# Antibody mutations at the surface of an anti-sigma factor antagonist

The antibody Fv studied here covered a mostly helical surface, flanked by loops, on an anti-sigma factor antagonist from an unclassified Candidatus Omnitrophota bacterium. That surface mixed exposed hydrophobic side chains with serines, a tyrosine and charged residues. All structures and binding changes were computed, reflecting how a structure prediction model judged each interface, and none was measured.

Target sequence: MEAKLFEQDGVTILQVTGEINISTSPDLRKVFEKNAGKKLVVDLAKVNYIDSSGLATLVEMLKKMKSQGGSLGLAGMSEKVKSLFEITKLDKLFLVYNTQAEAVSRAK

Starting antibody: VH: EVQLVESGGGLVQPGGSLRLSCAASGFDFRIHQMNWVRQAPGKGLEWVGFILDLAGFETTEYSTSVKGRFTISRDNSKNTLYLQMNSLRAEDTAVYYCARAEGMLRLDFWGQGTLVTVSS VL: DIQMTQSPSSLSASVGDRVTITCRASSSVTLLHWYQQKPGKAPKLLIYDASTLQSGVPSRFSGSGSGTDYTLTISSLQPEDFATYYCQQWSETPLTFGQGTKLEIK

Residues were numbered sequentially along each chain, without an antibody numbering scheme. Each mutant was built from and compared with the template, the best design up to that point.

## Heavy-chain A101L, L105T and R106Y

In heavy-chain CDR-H3, A101 grazed target S52, L105 lay against target L84 and I87, and R106 hydrogen-bonded to target Y49. The mutant was predicted to bind much more weakly. It had no reliable pose, though a small, polar threonine would plausibly cover the hydrophobic pair poorly.

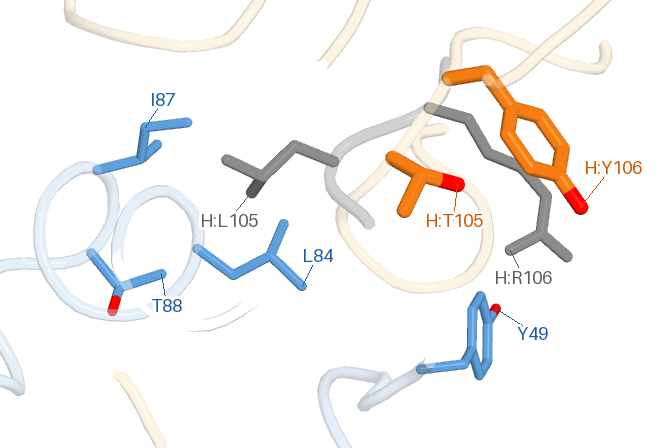
Heavy-chain L105T and R106Y near target Y49, L84, I87 and T88, with old side chains gray, new ones orange and target residues blue. In every panel, a dashed line is a polar contact in that particular model; the discussion ignores those that don't recur across predictions.

## Heavy-chain A101N and M104D

Beside A101's faint contact with target S52, M104 rested on target Y49 and K80 and made a backbone hydrogen bond with target I50. These mutations were expected to reduce affinity sharply. Docking was uncertain; aspartate may have been too short and polar to replace methionine.

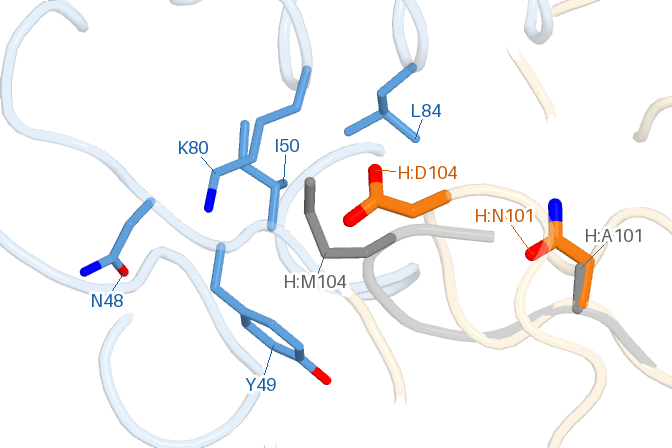
Heavy-chain M104D and A101N overlaid near target Y49, I50 and K80.

## Heavy-chain Q33Y and F50I, light-chain S91W

Heavy-chain Q33 skimmed target T88, heavy-chain F50 pressed on target I87, and light-chain S91 brushed target S83 and I87. Predicted binding was far worse. No dependable structure showed whether the two added rings or the lost one mattered more.

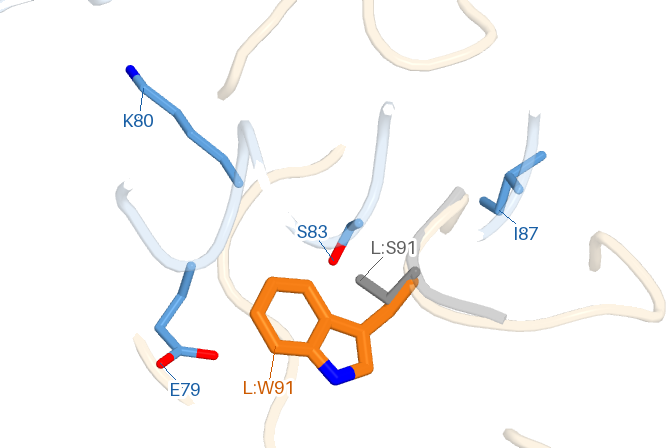
Light-chain S91W overlaid near target S83 and I87.

## Heavy-chain G103F, light-chain D49E

G103 sat just within reach of target Y49, I50 and D51, while D49 formed a salt bridge with target K80. The mutant was predicted to bind far more weakly and could not be placed reliably. Phenylalanine may have crowded the target loop, or the longer acid may have fitted poorly.

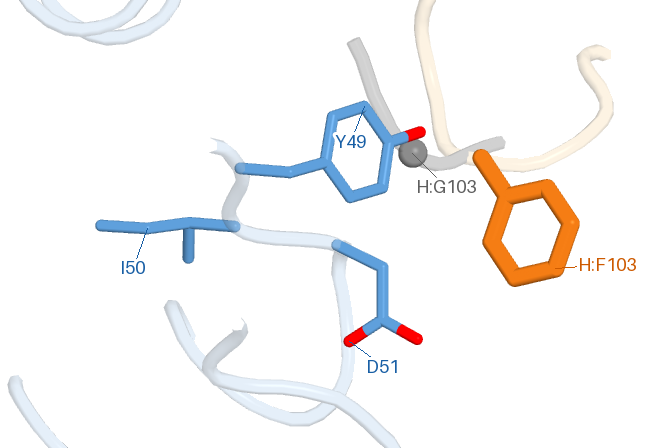
Heavy-chain G103F near target Y49, I50 and D51.

## Heavy-chain F50M, light-chain T30K

F50 covered target I87, and T30 contacted target E79 and K80 while hydrogen-bonding to target S83. A large drop in affinity was expected. The pose was unresolved, but lysine would put a positive charge near target K80.

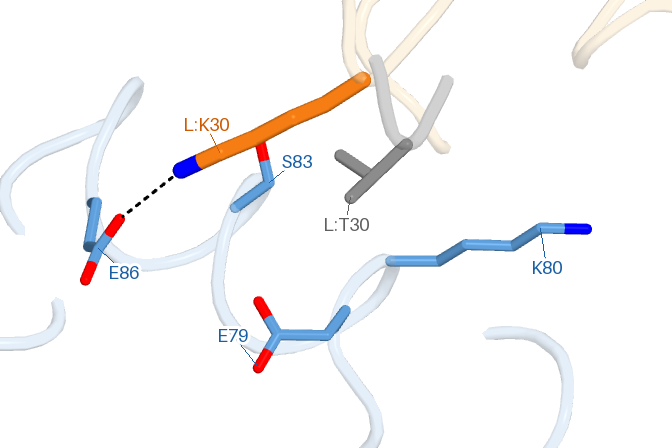
Light-chain T30K near target E79, K80 and S83.

## Heavy-chain L105I, light-chain D49L and E92Y

L105 met target L84 and I87, D49 paired with target K80, and E92 only grazed target I87. This mutant was predicted to bind much worse, with no settled orientation. Leucine could not have kept the salt bridge, one possible cause.

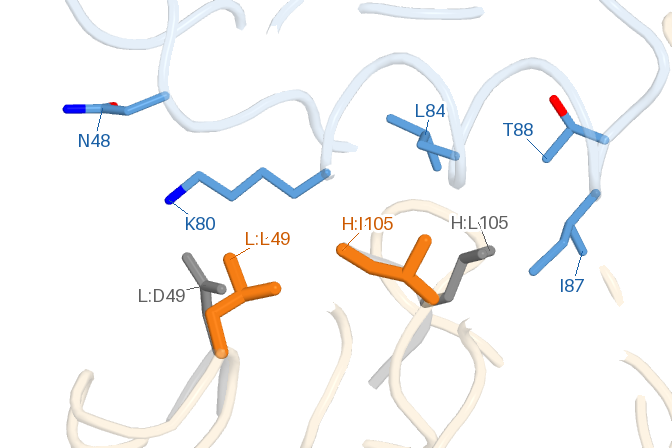
Heavy-chain L105I and light-chain D49L overlaid near target K80, L84 and I87.

## Heavy-chain H32S and G103N, light-chain S91H

H32 leaned on target S52, G103 skirted target Y49 through D51, and S91 brushed target S83 and I87. The mutant was predicted to bind more weakly.

Heavy-chain N103 gained packing and a backbone hydrogen bond with target Y49, but S32 held no steady contact, and light-chain H91 stayed peripheral. The antibody shifted, gaining contacts at target S52 and L55 while loosening at V59 and K89. Those losses may have outweighed the gains.

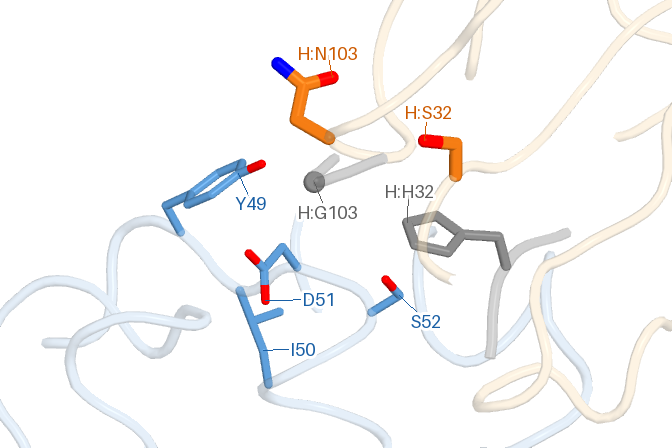
Heavy-chain G103N and H32S near target Y49, D51 and S52.

## Heavy-chain F50N, light-chain D49L and S91T

F50 and, marginally, S91 touched target I87, while D49 bridged to target K80. Affinity was expected to fall steeply. No trustworthy complex emerged, perhaps because a hydrophobic contact and a charge pair were removed together.

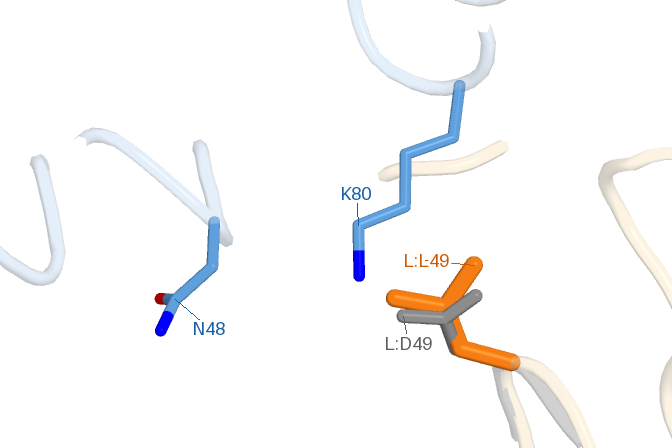
Light-chain D49L overlaid near target N48 and K80.

## Light-chain L31V and D49E

L31 and D49 both lay against target K80, the latter through its salt bridge. The mutant was predicted to bind far worse, and its placement was uncertain. The charge was preserved, so side-chain length and shape around this lysine may have mattered.

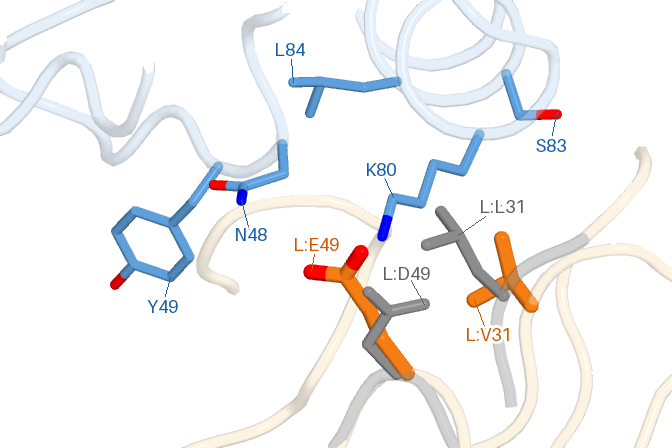
Light-chain D49E and L31V overlaid near target Y49, K80 and S83.

## Heavy-chain L105I and R106K

L105 spanned target L84 and I87, and R106 hydrogen-bonded to target Y49. These conservative mutations were expected to reduce affinity.

I105 kept only target L84, and K106 scarcely reached target Y49. Heavy-chain I31 gained contacts at target S52 and S53, but heavy-chain H32 and light-chain Y48 lost theirs. Similar chemistry apparently did not ensure the same fit.

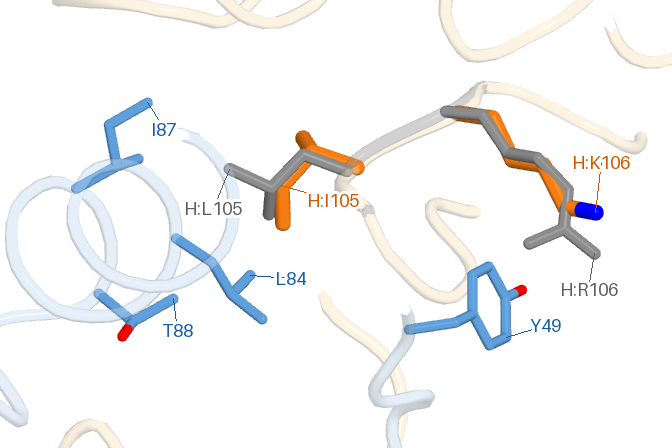
Heavy-chain L105I and R106K near target Y49, L84 and I87.

## Heavy-chain I31T, G103Y and M104I

I31 rested on target S52 and A56, while G103 and M104 ran along target Y49 and I50, with M104 also reaching target K80. Much weaker binding was predicted, without a credible pose. A ring followed by a beta-branched residue may have disturbed the backbone pairing with the target loop.

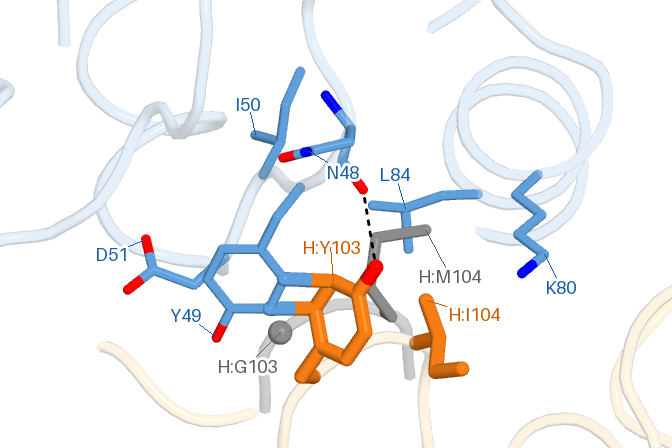
Heavy-chain G103Y and M104I near target Y49, I50 and K80.

## Heavy-chain I31V and E102D

I31 contacted target S52 and A56. E102 hydrogen-bonded to the side chain and backbone of target S52, close to the like-charged target D51. The mutant was predicted to bind much more weakly. Both side chains became shorter, but no reliable structure tied the loss to either.

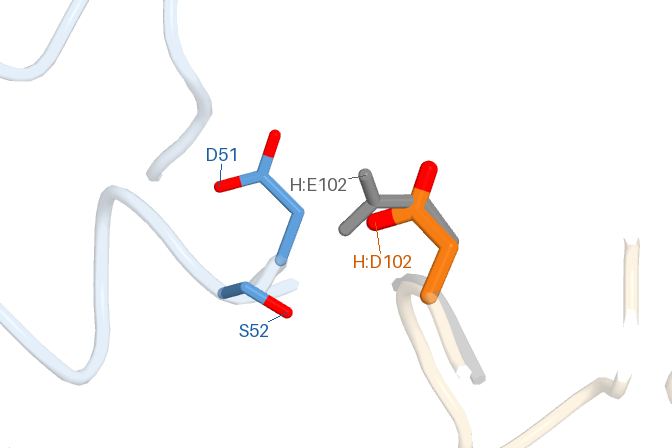
Heavy-chain E102D near target D51 and S52.

## Heavy-chain A55L and E102D, light-chain L31F

Heavy-chain A55 touched target V59, E102 bonded to target S52 beside D51, and light-chain L31 lay on target K80. The mutant was predicted to bind far more tightly and became the template.

Heavy-chain L55 reached target V59 and E60, and its backbone hydrogen-bonded to target K63. Neighboring heavy-chain L54 gained target L55 and A56, and light-chain F31 covered target K80 and S83. Heavy-chain D102 made only faint contacts, and R106 lost its hydrogen bond. Broader packing and less acid repulsion may have helped, though no mutation was isolated. E102D had now appeared in both a gain and a loss, so its context mattered.

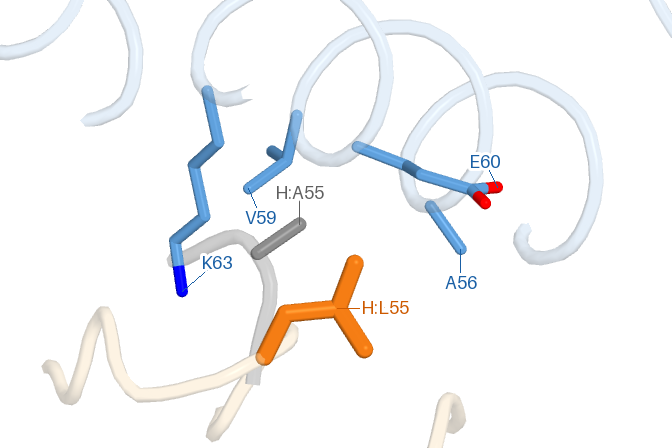
Heavy-chain A55L overlaid near target V59, E60 and K63.

## Heavy-chain D102L, light-chain D49Y

D102 lightly touched target Y49 and S52, and D49 still paired with target K80. The mutations were expected to reduce affinity greatly.

Heavy-chain L102 hardly engaged the target. The new light-chain tyrosine lay against target Y49, giving up the salt bridge, and light-chain T30 lost its hydrogen bond to target S83. Added packing probably failed to replace these polar links.

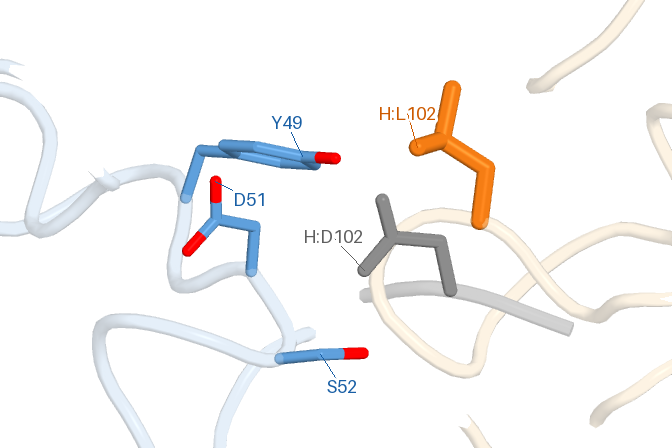
Heavy-chain D102L near target Y49, D51 and S52.

## Heavy-chain L54Q and G56V

L54 sat in a hydrophobic patch formed by target L55, A56, V59 and L90, and G56 grazed target K63. Predicted binding was much worse, with no clear pose. Glutamine's amide probably suited the patch poorly, and valine may have strained the loop.

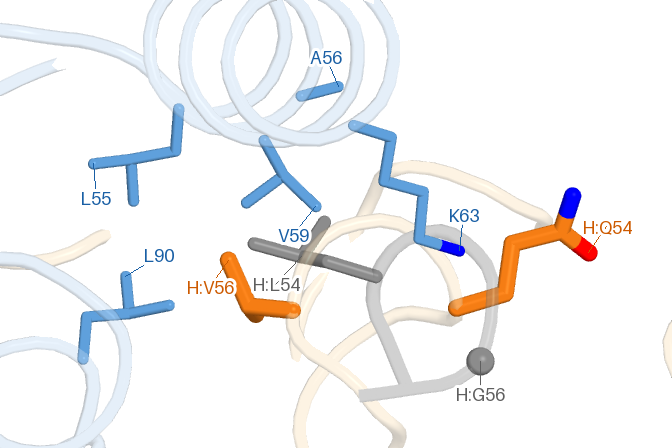
Heavy-chain L54Q and G56V overlaid near target L55, V59, K63 and L90.

## Heavy-chain L54Y, G103S and M104K

L54 occupied that same patch, G103 skimmed target Y49 through D51 and L84, and M104 rested on target Y49. The mutant was predicted to bind worse.

Y54 and K104 kept their predecessors' partners, and S103 added hydrogen bonds to target Y49 and I50. However, contacts with target S83, I87 and T88 disappeared elsewhere, suggesting that local gains had unsettled the other helix.

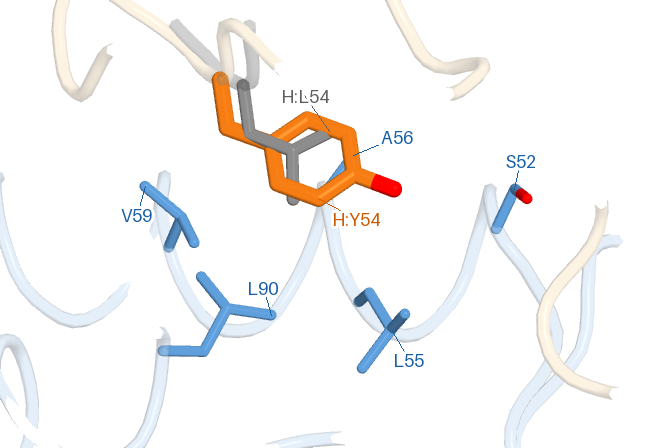
Heavy-chain L54Y near target L55, A56, V59 and L90.

## Heavy-chain L52G and L55I, light-chain D49F

Heavy-chain L52 touched target T88, heavy-chain L55 engaged target V59, E60 and K63, and D49 bridged to target K80. The mutant was predicted to bind far more weakly and could not be docked with confidence. Losing both the T88 contact and the salt bridge was a plausible reason.

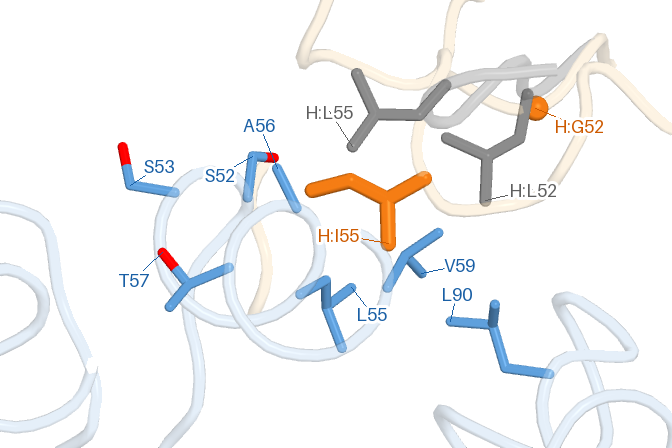
Heavy-chain L55I and L52G overlaid near target A56, V59 and L90.

## Heavy-chain L55G and R106P

Heavy-chain L55 lay on target V59 and E60 with a backbone hydrogen bond to target K63, while R106 only brushed target Y49. The mutations were expected to enhance affinity, and this mutant became the template.

G55 kept the K63 bond, which needed no side chain, and P106 made no steady contact. Heavy-chain D102 again sat near target D51, G103 gained a backbone hydrogen bond to target S52, and M104 regained its pairing with target I50. Heavy-chain L105 and light-chain W90 lost packing. Proline may have set CDR-H3 in a favorable shape, but its effect could not be separated from glycine's.

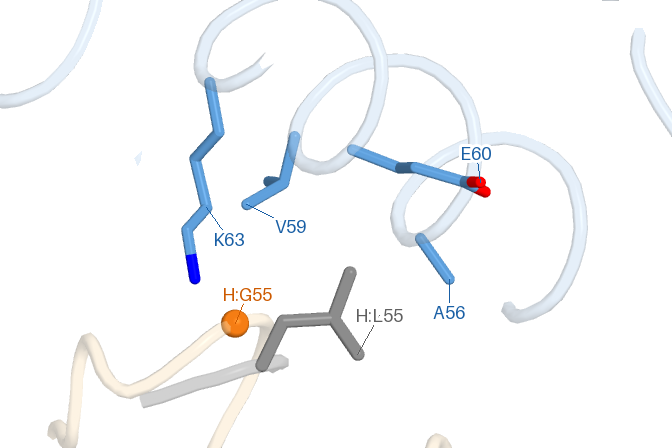
Heavy-chain L55G near target V59, E60 and K63.

## What the target wanted from a binder

The best design carried heavy-chain A55G, E102D and R106P with light-chain L31F. It had a confidently modelled interface and was predicted to bind far more tightly than the starting antibody.

Final antibody: VH: EVQLVESGGGLVQPGGSLRLSCAASGFDFRIHQMNWVRQAPGKGLEWVGFILDLGGFETTEYSTSVKGRFTISRDNSKNTLYLQMNSLRAEDTAVYYCARADGMLPLDFWGQGTLVTVSS VL: DIQMTQSPSSLSASVGDRVTITCRASSSVTFLHWYQQKPGKAPKLLIYDASTLQSGVPSRFSGSGSGTDYTLTISSLQPEDFATYYCQQWSETPLTFGQGTKLEIK

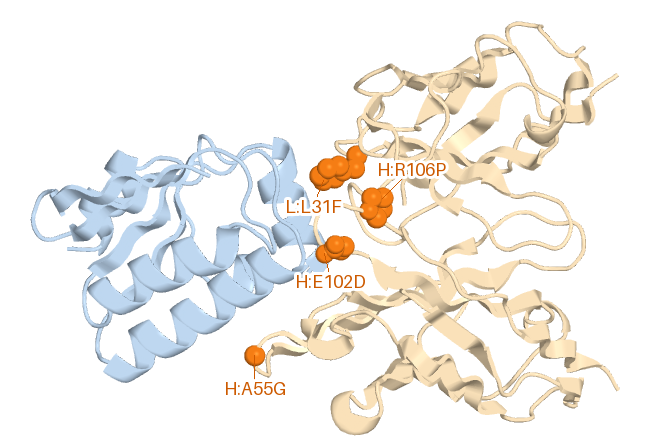
The final complex, with the target pale blue, the antibody pale orange and side chains that differ from the start as orange spheres.

The predictions favored hydrophobic cover across the helices: heavy-chain L54 on target L55, A56, V59 and L90, heavy-chain F57 on target K89, L90 and L93, and heavy-chain F50 and light-chain L95 on target I87. They also favored acids facing lysines, with light-chain D49 at target K80, backed by light-chain F31, and heavy-chain E61 at target K89.

Around target Y49 through S52, the preferred arrangement was heavy-chain D102 hydrogen-bonding to S52, a glycine at heavy-chain 103, and M104 packing while pairing backbones with I50. At target K63, a backbone hydrogen bond from heavy-chain G55 sufficed.

The predictions argued against enlarging heavy-chain G103, putting a polar residue at heavy-chain 54, or replacing heavy-chain F50, heavy-chain M104 or light-chain D49, even conservatively. Every such mutant was predicted to bind worse, although each carried other mutations that could have shared the blame.